# Side-chain replacements in a nanobody against an ABM domain-containing protein

The starting design was a 122-residue nanobody with no reliably defined position on its target, an ABM domain-containing protein from a Caldilineaceae bacterium. All structures and outcomes here came from computed predictions of the interface, not from measurements.

Target sequence: MAWSTVVEFVHEYIVRDEARGRFELTFGPGGAWSNLFTRAAGFRGITVLRDKHTPQRFLTIEVWDSEEVRAAALHDHATAYAELEASLHPWIESSAAIGVFGIVNEATVRPPGSPRRRSADGTRGGRRPPHA

Starting nanobody: QVQLQESGGGLVQAGGSLRLSCAASGTTFSKYSVGWYRQAPGKERELVASISRDGSTYYADSVKGRFTISRDNAKNTVYLQMNSLKPEDTAVYYCAVLLGLFLGERPEALYWGQGTQVTVSS

Modelled complex:
């Protein structure tokens, strides 16, 4: 499967409270981080996740065609990337590389638009048995 | 193009000291976190020490208290002072420019030097 050949780089950031919005914008769609690699061969996108229970904690998930393609893109943009990282440093309390992952082809998530289970209506709308 | 050049390796007796240097060209070290790695024969390359842009440091447990990383941004150079050397410190030592937001035990390296041999004899 074509999707099974991509790799995902997962990073964790603990972002200072006053900088969370700026972090989200920078790493989100159209942000400075994303725009740095918009035209890079083999970059597929980035997703930013904010922890619902610990709002200073974020994960970023970069999707690339391969580790080698990502390394080449970082080398091609190294000066601009370093300047961006330096501007972000005051926002970040800590960060960690979580790992590099392959996508498993099977998903257990219900597709968007799936019908909701029929609500029980206590009026005339009750379900009849098949033989009735 | 970025080039990293290590120097200062060599043969030293156990208990001795060495100071490794890593000079960069084509980039400015002050914009990066920098790490020293080592690889002994038959072993995986391991992070030994790193220094962030703000001067914060990390050391592997096996070298803590014996090795000191430092940087001189004016000379575009990073150093590893290695004291109380042991035979198990024998390895090729590499300097690396790190992606600056990923410090600690498993940072990501962007550029690598060619390495310098350190041999500690008993």
């Amino acid at each position: 499967m074509a999707w099974s050949t991509v790799v995902e780089f997962v990073h964790e950031y603990i972002v200072r409270d006053e900088a969370r919005g700026r972090f989200e914008l920078t790493f989100g769609p159209g942000g400075a981080w994303s725009n740095l690699f918009t035209r890079a061969a083999g970059f597929r996108g980035i997703t930013v996740l904010r922890d619902k229970h610990t709002p200073q904690r974020f994960l970023t998930i970069e999707v690339w065609d391969s580790e080698e393609v990502r390394a080449a893109a970082l080398h091609d943009h190294a000066t601009a990337y370093a300047e961006l990282e330096a501007s972000l440093h005051p926002w970040i309390e800590s960060s960690a590389a979580i790992g590099v992952f392959g996508i498993v082809n099977e998903a257990t998530v219900r597709p968007p638009g799936s019908p909701r289970r029929r609500s029980a209506d206590g009026t005339r709308g009750g379900r009849r048995p098949p033989h009735a | 193009q970025v080039q990293l050049q290590e120097s200062g390796g060599g043969l030293v007796q156990a208990g001795g000291s060495l100071r490794l240097s890593c000079a960069a060209s084509g980039t400015t070290f002050s914009k990066y976190s920098v790490g020293w790695y080592r690889q002994a024969p038959g072993k995986e390359r391991e992070l030994v020490a790193s220094i962030s842009r703000d001067g914060s440091t990390y050391y592997a447990d096996s070298v803590k208290g014996r090795f000191t990383i430092s940087r001189d941004n004016a000379k575009n150079t990073v150093y590893l002072q290695m004291n109380s050397l042991k035979p198990e410190d024998t390895a090729v030592y590499y300097c690396a420019v790190l992606l600056g937001l990923f410090l600690g035990e498993r940072p990501e390296a962007l550029y690598w030097g060619q390495g310098t041999q350190v041999t500690v004899s008993s």

Numbering runs sequentially along each chain rather than by an antibody scheme. Every replacement was in the nanobody, and each variant was compared with the template, meaning the best design up to that point.

## Y32W

Y32W greatly improved predicted affinity for the target. The nanobody now took a definite position, with W32 in CDR1 lying against the target's helical residues H75 and A78. The indole, broader than a tyrosine ring, probably covered enough of that helix to anchor the loop. This variant became the template.

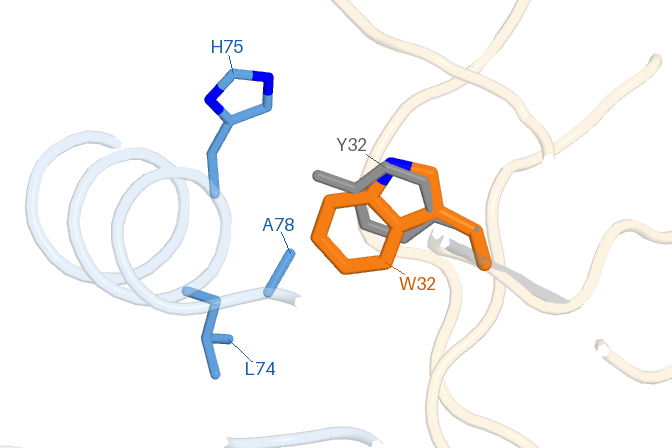
Y32W with target L74, H75 and A78, showing the old side chain in gray, the new one in orange and target residues in blue. Each close-up shows one of several predicted models, with close polar atoms joined by dashes; only those that persist from model to model count as bonds in the text.

## R53L and F102R

For R53L with F102R, the predicted binding verdict was strongly unfavorable. In the template, R53 in CDR2 had touched target A82 and formed a salt bridge with E85, while F102 in CDR3 had rested on target H89 and I92 through S95. The variant had no dependable placement and was dropped. Losing the charge pair or putting a charge in the ring's place could each have been responsible.

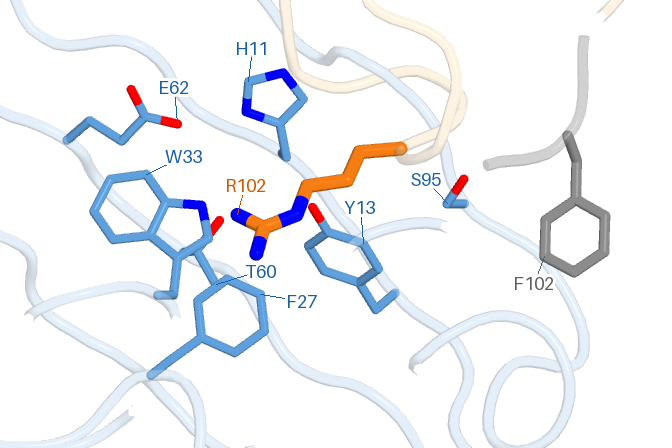
F102R with target residues including H11, Y13, W33 and E62.

## K31Y

With K31Y, the complex was predicted to form far less readily. K31 in CDR1 had leaned on target A78, and with tyrosine there the nanobody's orientation became uncertain. A rigid ring may have fitted poorly where a flexible chain could adapt, so lysine stayed.

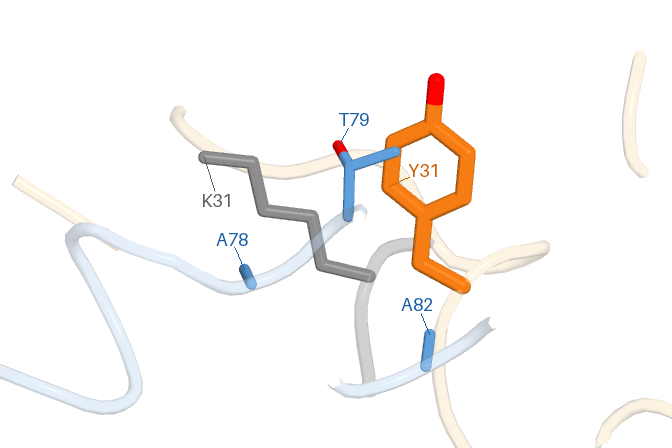
K31Y with target A78, T79 and A82.

## L103P and E105G

The L103P, E105G variant looked like an improvement in the model. L103 had made no consistent contact, whereas P103 met target H89. Position 105 only grazed the target before and after. Nearby, the nanobody's R106 gained hydrogen bonds to the backbone of target S95 and A97, and its F102 reached target L88, although its L101 drew back from target E85 and L88.

Proline restricts a backbone and glycine permits unusual turns, so together they may have aligned CDR3 with the target strand. Both were carried forward.

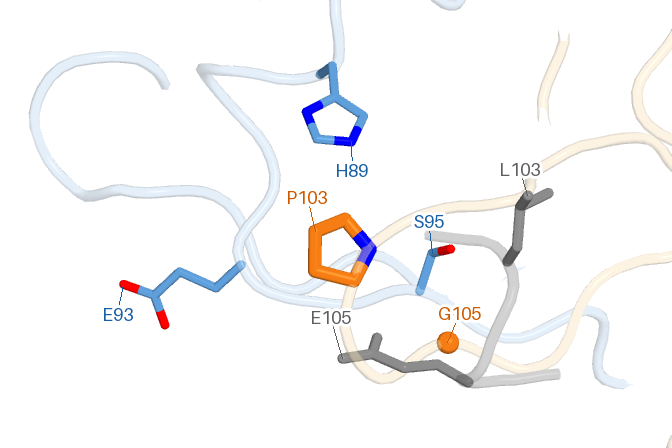
L103P and E105G with target H89, E93 and S95.

## L99F, L101F and F102G

Combining L99F, L101F and F102G sharply weakened predicted affinity and left no clear binding mode. L99 had sat against target L74 and Y81, L101 had skimmed target E85 and H89, and F102 had covered target L88, H89, I92 and S95. Removing that ring plausibly cost hydrophobic burial, though the new rings might also have crowded the interface. The template stood.

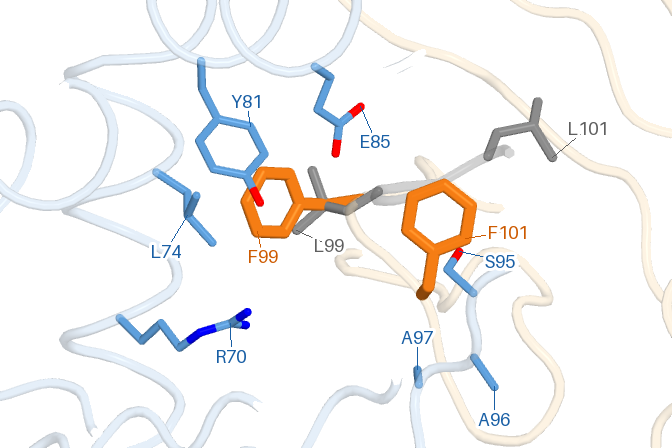
L99F and L101F with target residues including L74, Y81, E85 and S95.

## G26N, R106M and E108R

The computed verdict on G26N, R106M and E108R was heavily unfavorable. The backbone of G26 had hydrogen-bonded to target H75, and that of R106 had paired with target S95 and A97. E108 had made a hydrogen bond to target H11 and a salt bridge with target R70, which an arginine would be expected to repel. The variant could not be placed reliably, so that explanation remained a guess, and none of the three was kept.

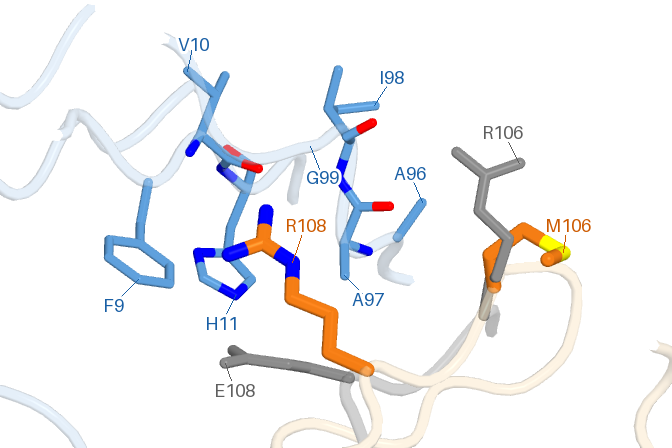
R106M and E108R with target residues including F9, H11, A96 and A97.

## G105D and Y111I

After G105D and Y111I, the modelled complex formed much less readily. D105 added hydrogen bonds to target S95, and the nanobody's L101 gained packing, but its R106 lost the backbone pairing with S95 and its F102 lost target L88 and S95. Y111 had lain against target A71 and H75 and bonded to the A71 backbone, whereas I111 held no lasting contact. The gains apparently could not repay those losses, and the template was retained.

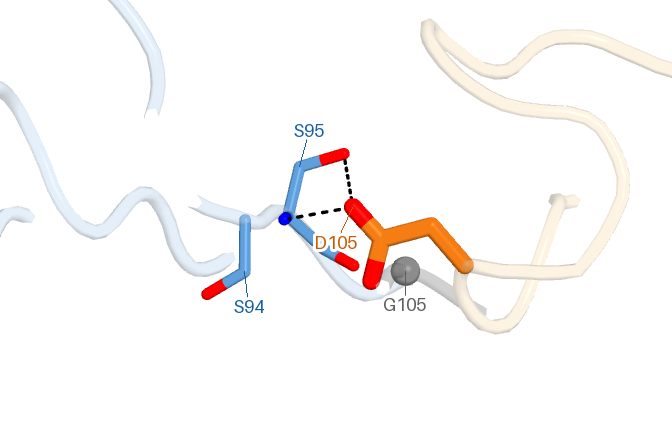
G105D with target S94 and S95.

## L101F, G104I and L110G

Frankly, the L101F, G104I, L110G variant looked like a long step backward in the prediction. It had no settled orientation and was set aside. L101 and G104 had only brushed the target, but L110 had nestled against target A71 and L74. Glycine would have stripped away that nonpolar contact, while a branched residue at 104 may have strained the loop.

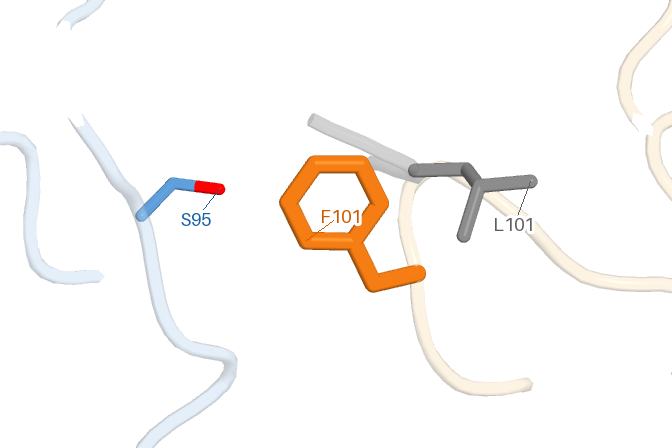
L101F with target S95.

## K31R, L99A and L110F

Together, K31R, L99A and L110F greatly reduced expected affinity. The nanobody shifted, and each position gave something up: R31 lost target A78, A99 kept target Y81 but lost L74, and F110 kept target L74 but lost A71. The leucines seemed better sized for this helical face, though their effects could not be separated from that of K31R. The template was unchanged.

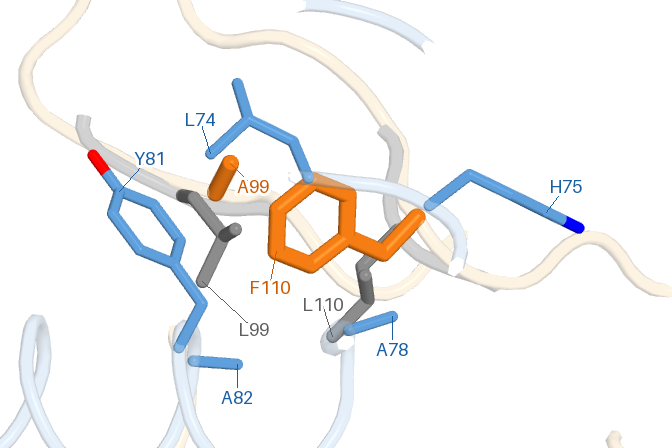
L110F and L99A with target residues including L74, H75 and Y81.

## V34F, G100L and Y111D

For V34F, G100L and Y111D, the predicted verdict was favorable. L100 preserved glycine's backbone hydrogen bond to target E85 and added packing against target H11, Y13 and E85, probably filling space between strand and helix. D111 gave up target A71 but stayed against H75 and hydrogen-bonded to it. Position 34 made no persistent contact either way, so the contacts did not reveal its role.

The nanobody's K31 also gained target T79, and its W32 gained target L74 and Y81, while G26 lost its bond to target H75 and F102 left target L88. All three replacements entered the template.

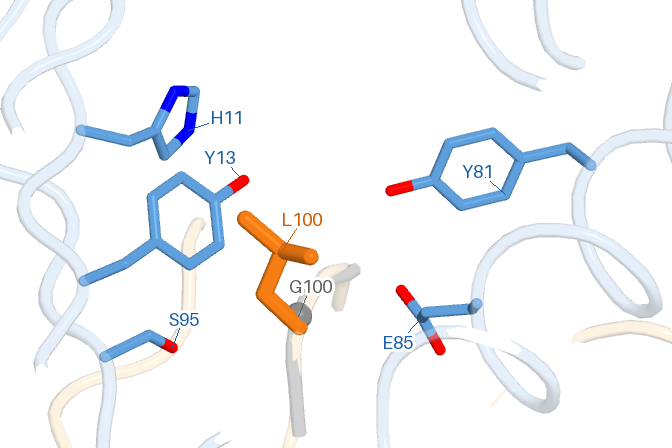
G100L with target H11, Y13, Y81, E85 and S95.

## F102S

With F102S, the complex was expected to form less readily. Serine touched target S94 and hydrogen-bonded to S95, but gave up the ring's contacts with target H89 and I92. The nanobody's L100 also lost its packing, with L101 taking over at target Y13 and E85. The ring thus appeared both to bury surface and to hold the loop in register, and it was kept.

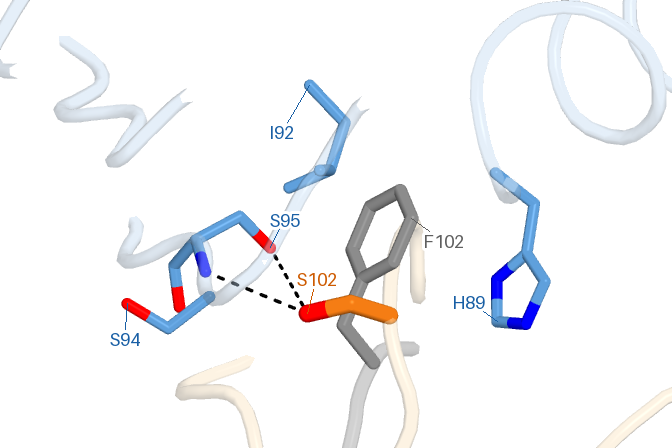
F102S with target H89, I92, S94 and S95.

## L100F

The L100F variant looked like a step backward in predicted binding. F100 still met target H11 and Y13, reached target W33 and added a backbone hydrogen bond to target Y81. It kept the bond to target E85 but no longer lay against that residue. The contacts alone did not explain the decline; perhaps the ring fitted less comfortably. Leucine stayed.

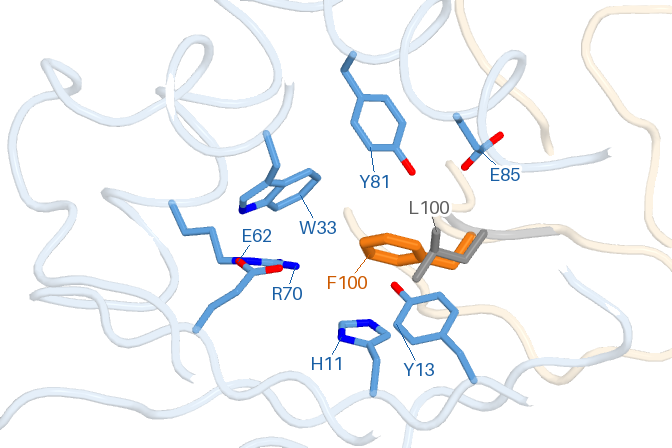
L100F with target residues including H11, Y13, W33 and E85.

## R106Q, P107L and L110W

The set R106Q, P107L and L110W severely weakened computed affinity, and no trustworthy arrangement emerged. R106 had run along target S95 to A97, P107 had just reached target A97, and L110 had fitted against target A71, L74 and H75. Tryptophan may have been too bulky there, or losing proline may have loosened the strand pairing. The variant was discarded.

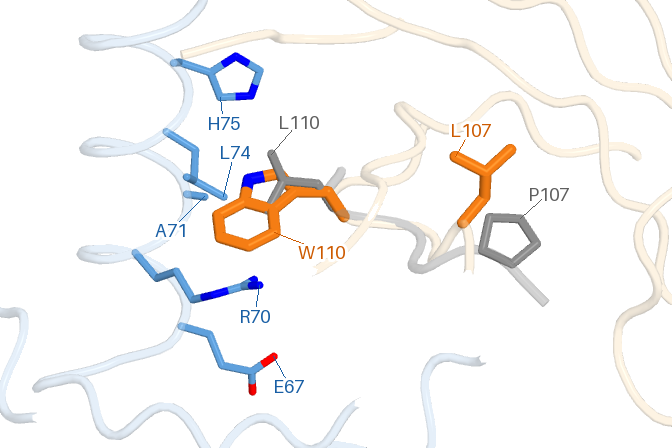
L110W and P107L with target residues including R70, A71, L74 and H75.

## W32F, Y58N and L100G

On W32F, Y58N and L100G, the modelled verdict was unfavorable. W32 had spanned target L74, H75, A78 and Y81 and hydrogen-bonded to H75, whereas F32 reached only A78. G100 retained the backbone bond to target E85 without leucine's packing, and position 58 had no regular contact in either form. The smaller side chains at 32 and 100 probably shared the cost, and the template stood.

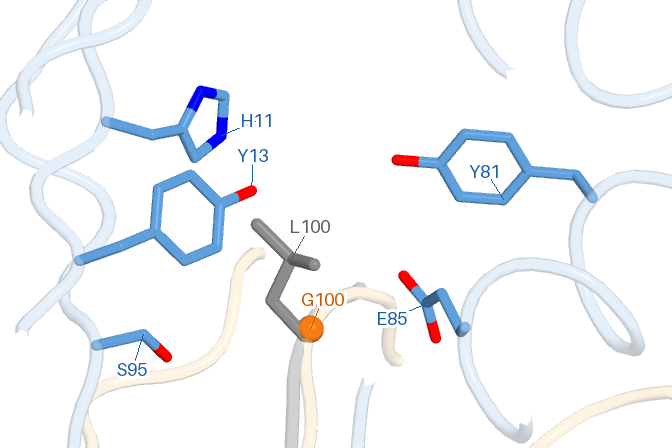
L100G with target H11, Y13, Y81, E85 and S95.

## W32L and P103L

After W32L and P103L, the complex was predicted to form far less readily, and its geometry was unresolved. Leucine could offer neither the indole's breadth nor its hydrogen-bond donor. P103 had by then only light contact with target E93 and S94, so any cost there more likely came through loop shape. Neither replacement was kept.

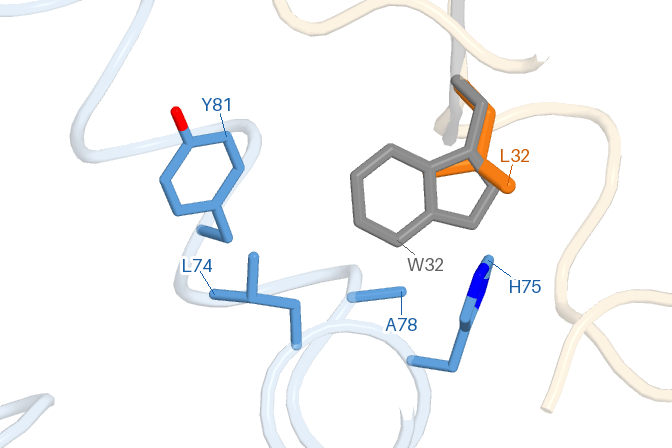
W32L with target L74, H75, A78 and Y81.

## The design with Y32W, V34F, G100L, L103P, E105G and Y111D

The best design carried these six replacements. It had a well-defined modelled interface and was predicted to bind far better than the start.

Final nanobody: QVQLQESGGGLVQAGGSLRLSCAASGTTFSKWSFGWYRQAPGKERELVASISRDGSTYYADSVKGRFTISRDNAKNTVYLQMNSLKPEDTAVYYCAVLLLLFPGGRPEALDWGQGTQVTVSS

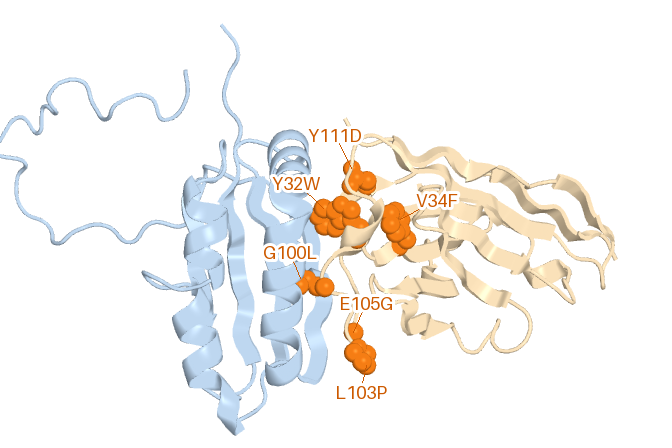
The whole final complex, with the target in pale blue, the nanobody in pale orange and side chains that differ from the start as orange spheres.

## What this target wanted from a binder

The predictions favored a binder that gripped both the target's helical face and the neighboring strands. Tryptophan at 32, across target L74, H75, A78 and Y81, had the clearest support. Single replacements also favored lysine over tyrosine at 31, leucine over phenylalanine at 100 beside target H11 and Y13, and phenylalanine over serine at 102 against target H89 and I92.

Other preferences rested on combined replacements. These were leucines at 99 and 110 around target L74, R53 and E108 opposite the charges of target E85 and R70, and a hydrogen-bonding side chain at 111 near target H75. They also included P103 and G105, in a loop that let the R106 backbone pair with target S95 and A97.

The predictions disfavored variants that shrank the aromatic anchors, resized the well-fitted leucines or removed the salt bridges. Extra hydrogen bonds did not compensate when packing or backbone pairing was lost.